# Fitting a helical minibinder to a hydrophobic face of an AMMECR1 domain protein

The chemical problem at this site is covering a broad patch of aliphatic and aromatic side chains while accommodating the acidic residues and exposed backbone around it. The target is a bacterial AMMECR1 domain-containing protein, and the binder is a 74-residue miniprotein. All structures and effects here come from a prediction model, so real binding may differ.

Target sequence: MRAAGAAFVSLHRGGDLRGCIGSLEPEGPLYRDVMANAVNAAFHDGRFHPVEAAELATLTIEISVLTRPRPVAGPEAFEVGRHGVLLEKGGRQAVFLPQVAPAQGWDRETTLSNLARKAGLRADDWRRGARLSIFTATVFSDRDPHAAG

Starting binder: MKFLEFYKKRYKKNFGYNYKEGKDNDKEIAKLVEFILFFLLFETGLNKKEVEEFFEELLELLKNWLKEQIDEDD

The binder's second helix lies against target L30, Y31, V34 and M35 and reaches strand residues V65, T138 and F140. Its third helix runs from target F140 and D142, past I61, to V39, F43 and L56. Each trial makes substitutions in the baseline, the best binder so far, which is initially the starting design.

## The two contact helices

Trial 1 changes E to F at position 34, against target Y31, and I to M at position 70, against target F43, E52 and A53. The calculation strongly disfavors the pair. It yields no reliable bound arrangement, so there are no new contacts to interpret, and either substitution could be responsible.

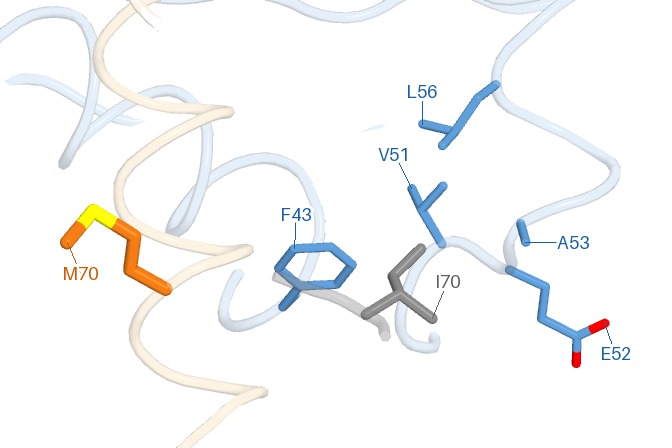
I to M at position 70, overlaid on the baseline pose, with the old side chain gray, the new one orange, and target residues including F43, E52 and A53 blue. Each close-up shows one of several predicted models, with close polar atoms joined by dashes; some don't hold up in repeat predictions, and the text doesn't count them.

Trial 2 makes E to L at position 56, which sits near the like charge of target D142, and L to I at position 58, which grazes target I63. Predicted binding is much weaker, with no dependable placement. Any relief of repulsion may be outweighed by putting a beta-branched residue in the helix.

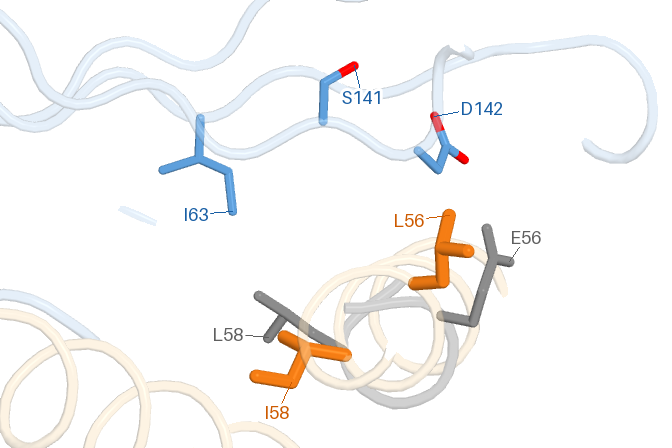
E to L at position 56 and L to I at position 58, near target I63, S141 and D142.

In trial 3, L to P at position 40 accompanies L to R at position 41. Both leucines touch target F140, and binder L41 also meets target V65 and T138. The variant is predicted to bind more weakly, and its pose is uncertain. Proline could disrupt the helix, while arginine would bring charge onto a mostly nonpolar surface.

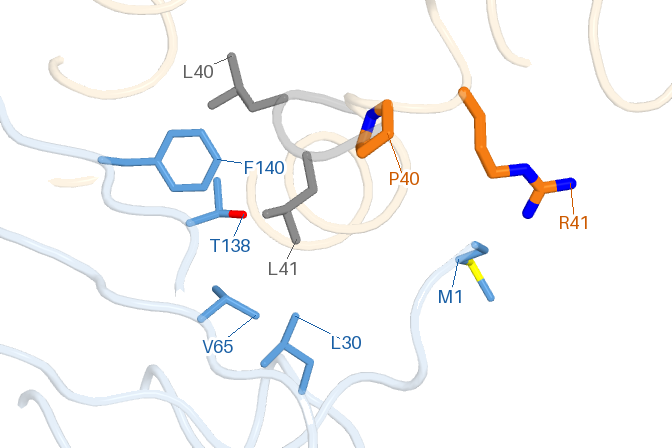
L to P at position 40 and L to R at position 41, overlaid near target V65, T138 and F140.

Trial 4 pairs L to W at position 37, between target V34 and F140, with K to L at position 67, against target L56. This is disfavored by the calculation. No clear complex emerges, though tryptophan may be too large for the leucine's space.

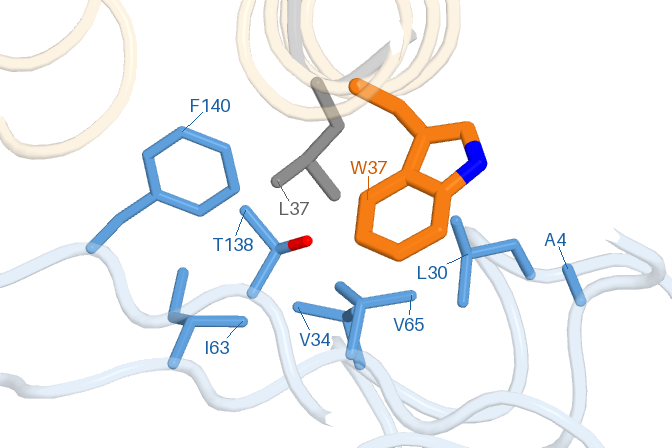
L to W at position 37, overlaid near target V34, I63 and F140.

## Along the third helix

Trial 5 changes K to R at position 63 and I to L at position 70. The lysine hydrogen-bonds to the backbone of target L59 and touches target I61, while the isoleucine meets target F43, E52 and A53. Predicted binding is essentially unchanged, and neither substitution is kept.

The arginine retains the hydrogen bond and trades the I61 contact for a salt bridge to target D142. The leucine touches target F43, A53 and L56, and binder F38 picks up target M1. Both replacements probably preserve enough of the original chemistry to do similar jobs.

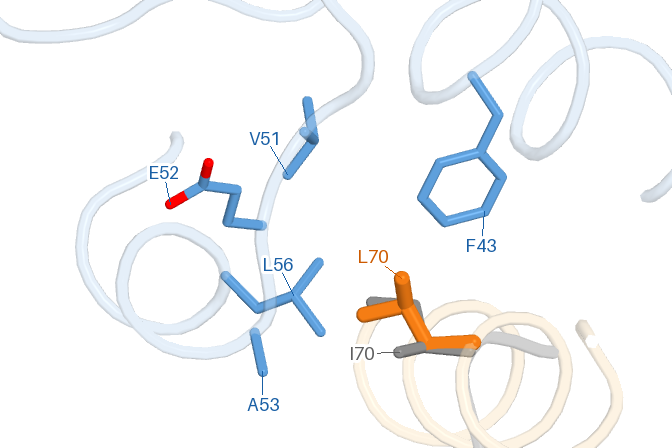
I to L at position 70, beside target F43, A53 and L56.

Trial 6 combines F to Y at position 42, which has no consistent target partner, with L to F at position 59, against target I61 and D142. Weaker binding is predicted, without a trustworthy pose. A ring at 59 might crowd the target's strands.

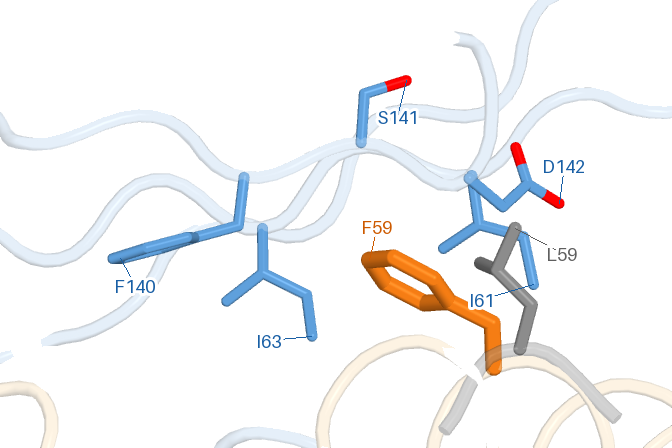
L to F at position 59, near target I61, I63 and D142.

Trial 7 makes F to M at position 55, over target F140, S141 and D142, and L to F at position 66, among target A38, V39, F43 and L56. The pair is heavily disfavored by the calculation and cannot be placed reliably. With neighbors on several sides, position 66 may be sensitive to shape.

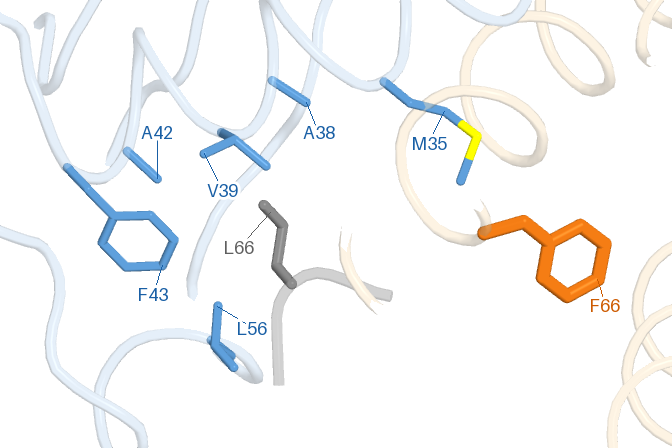
L to F at position 66, overlaid among target A38, V39, F43 and L56.

## The second helix and its neighbors

Trial 8 introduces L to F at both position 37, which contacts target V34 and F140, and position 58, which only brushes target I63. The variant is predicted to bind far more weakly, and its geometry is unresolved. As in trial 4, aromatic bulk at 37 is a suspect, though neither trial isolates it.

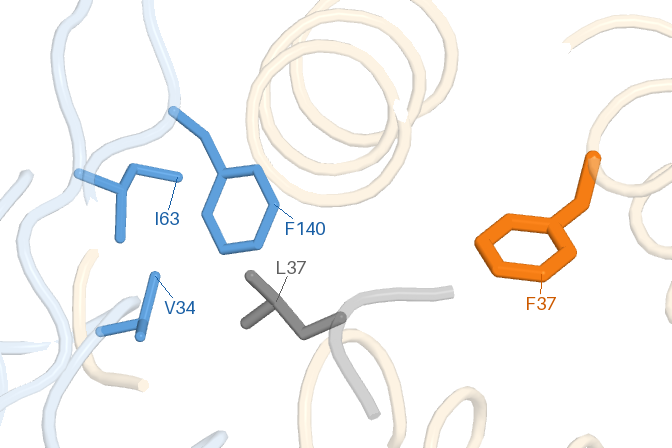
L to F at position 37, overlaid near target V34, I63 and F140.

Trial 9 takes L to A at position 41, against target V65, T138 and F140, and repeats K to R at position 63, beside target L59 and I61. The calculation disfavors it and finds no convincing pose. Since the arginine is tolerated in trial 5, losing the leucine's hydrophobic surface is the likelier cause.

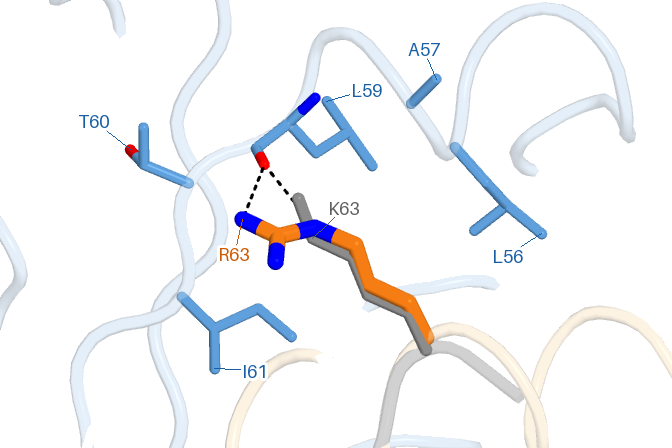
K to R at position 63, near target L56, L59 and I61.

Trial 10 changes E to R at position 34, on target Y31, and F to L at position 42, which lacks a regular contact. Predicted binding weakens sharply. The placement is uncertain, and the original contacts do not explain the loss.

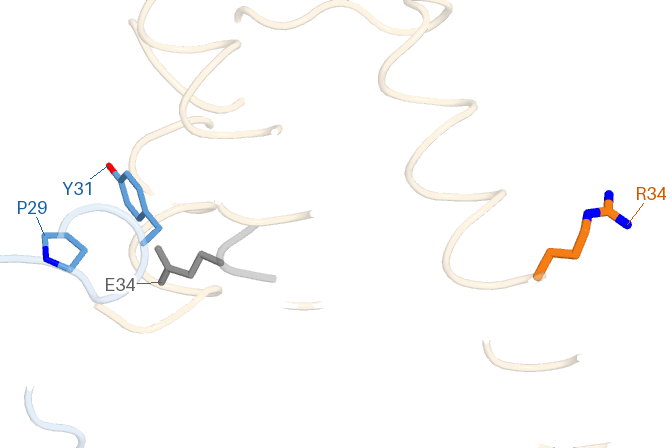
E to R at position 34, overlaid beside target P29 and Y31.

In trial 11, A to V at position 30, facing target Y31 and M35, comes with F to I at position 38, touching target L30. This is strongly disfavored by the calculation, leaving no well-defined complex. Both newcomers are beta-branched and may strain the helix, and valine may also need more room than is available.

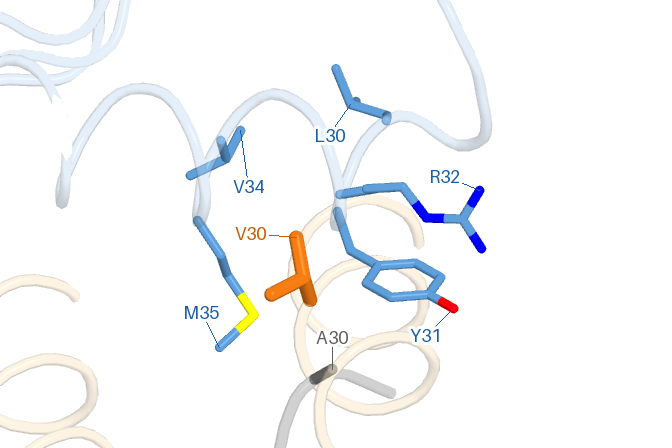
A to V at position 30, overlaid near target Y31, V34 and M35.

Trial 12 makes A to W at position 30, again facing target Y31 and M35, and L to V at position 66, among target A38, V39, F43 and L56. Much weaker binding is predicted. With no reliable structure, crowding at 30 and insufficient reach at 66 remain only plausible explanations.

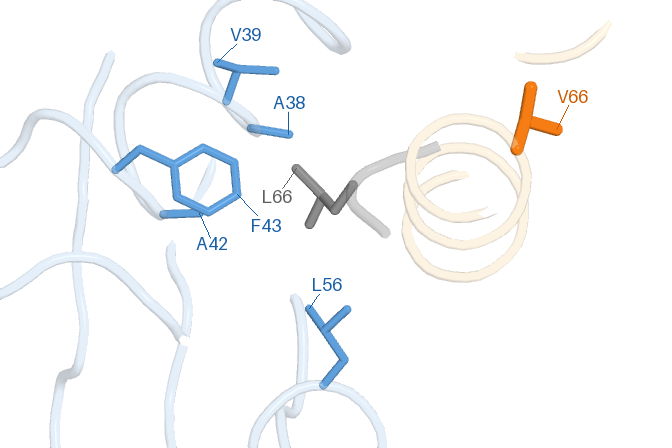
L to V at position 66, overlaid among target V39, F43 and L56.

## Around target F140

Trial 13 joins F to V at position 42, which has no persistent partner, with F to K at position 55, over target F140, S141 and D142. The calculation disfavors this by a wide margin and does not settle on a pose. Lysine might be expected to suit nearby D142, but no benefit shows in this pairing.

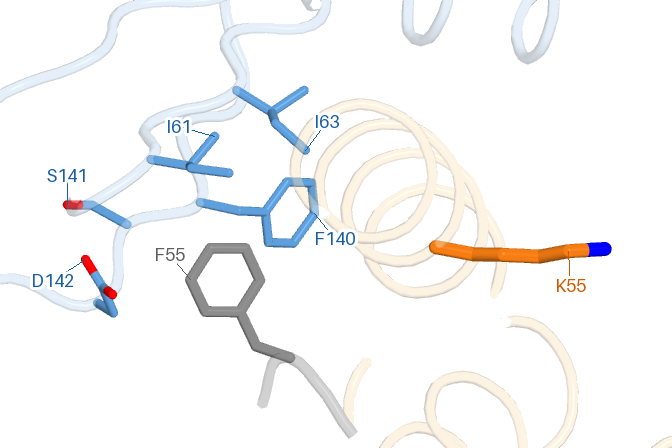
F to K at position 55, overlaid near target F140, S141 and D142.

Trial 14 changes E to I at position 34, against target Y31, and L to Y at position 40, against target F140. The variant is predicted to bind much more weakly, with no credible placement. Together with trial 1, this suggests that facing a tyrosine is not enough reason to make position 34 hydrophobic.

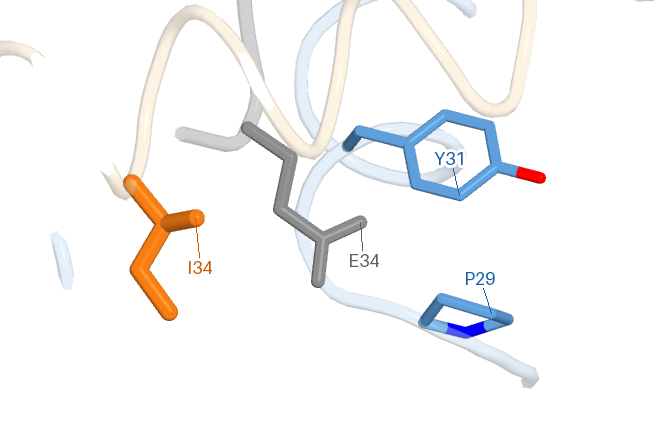
E to I at position 34, overlaid beside target P29 and Y31.

## Around target V39 and F43

Trial 15 makes W to Y at position 65, on target M35 and V39, and Q to I at position 69, on target F43. The pair is strongly favored by the calculation and becomes the baseline.

The tyrosine keeps both of the tryptophan's partners, while the isoleucine reaches target V39 as well as F43. Binder K63 gains a hydrogen bond to the backbone of target L56, and binder L66 loses contact with target A38. Replacing a polar amide with hydrocarbon plausibly suits this nonpolar patch, although the smaller ring one turn away may also contribute.

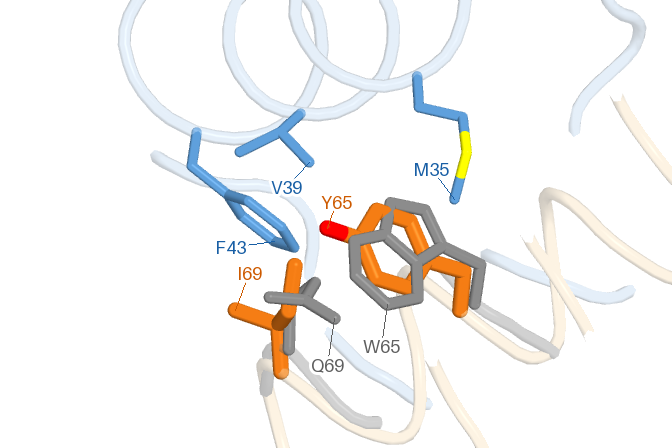
W to Y at position 65 and Q to I at position 69, against target M35, V39 and F43.

On that baseline, trial 16 tests L to F at position 59, against target I61 and D142, and I to F at position 70, against target F43, E52 and A53. Predicted binding is far weaker, and the pose becomes unreliable. Either ring may be too bulky for its site.

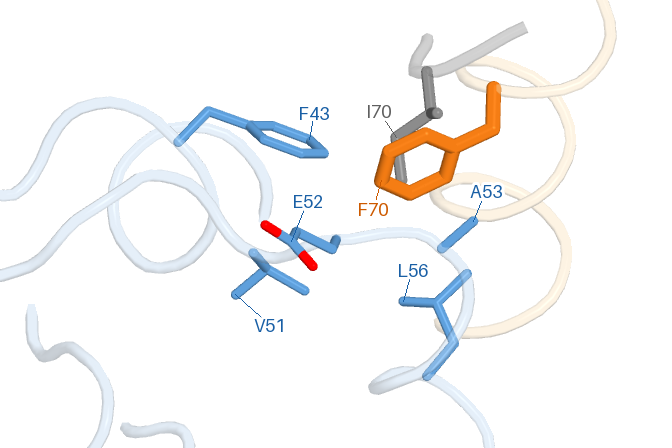
I to F at position 70, near target F43, E52 and A53.

Trial 17 pairs E to D at position 34, on target Y31, with I to F at position 70, on target F43, E52 and A53. The calculation strongly disfavors the variant and gives no dependable complex. The shared phenylalanine is a suspect, but aspartate is also shorter than glutamate and less suited to a helix.

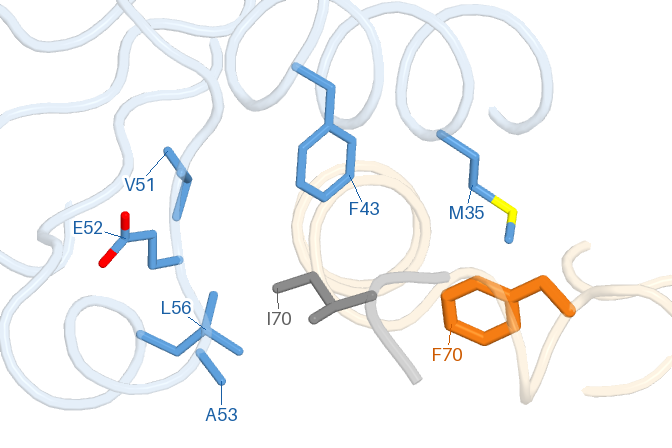
I to F at position 70, overlaid near target F43, A53 and L56.

## The strand at target S141

Trial 18 changes T to P at position 44, a loop residue with no lasting target contact, and F to E at position 55, over target F140, S141 and D142. This variant is predicted to bind more tightly, and both substitutions are carried forward.

The proline makes no regular contact either. The glutamate still lies against target F140 and now hydrogen-bonds to the backbone of S141. Packing is gained between binder L37 and target F140, and between binder L58 and L59 and target I63. Binder K63 and L66 both lose their contacts with target L56.

A carboxylate can accept a backbone hydrogen bond far better than the methionine or lysine side chains tried here, which may outweigh its proximity to target D142. Proline could also help by stiffening the loop, and the two effects cannot be separated.

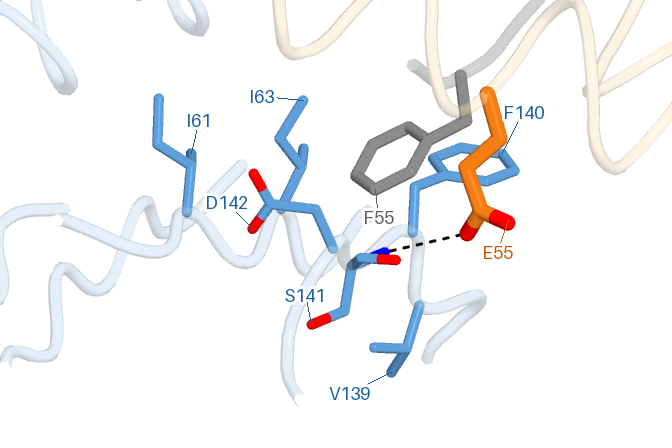
F to E at position 55, beside target F140, S141 and D142.

## The whole interface

The best design overall comes from trial 18 and is strongly favored over the start by the calculation. It carries P44, E55, Y65 and I69, and its interface is predicted with confidence.

Final binder: MKFLEFYKKRYKKNFGYNYKEGKDNDKEIAKLVEFILFFLLFEPGLNKKEVEEFEEELLELLKNYLKEIIDEDD

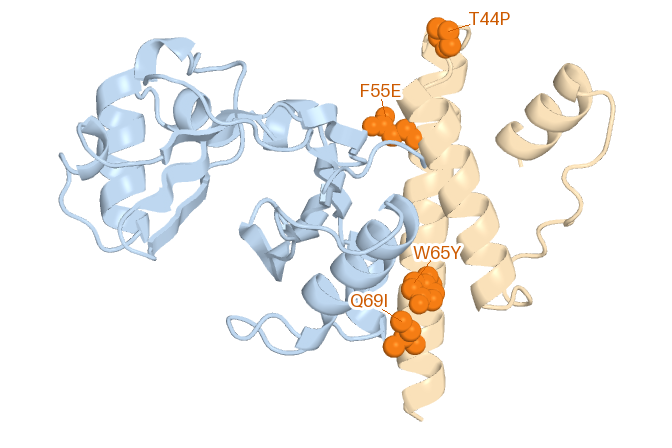
The final complex, with the target pale blue, the binder pale orange, and side chains that differ from the start as orange spheres.

The predictions favor a leucine-rich center, with binder L37, L40 and L41 around target F140, and binder L58, L59 and L62 along target I63. Over target M35, V39 and F43, they favor binder Y65 and I69 alongside L66 and a branched aliphatic residue at 70. Polar side chains appear useful where they reach target backbone: glutamate at 55, favored together with the loop proline, and lysine or arginine at 63. Facing target Y31, the predictions support keeping binder A30 and E34.

Because every trial changes two residues, the warnings are inferences. The calculation disfavors variants with larger residues at binder position 30, aromatic rings at 37, 40, 58, 59, 66 or 70, proline at 40, alanine or arginine at 41, valine at 66, or any tested replacement of E34, F38 or F42.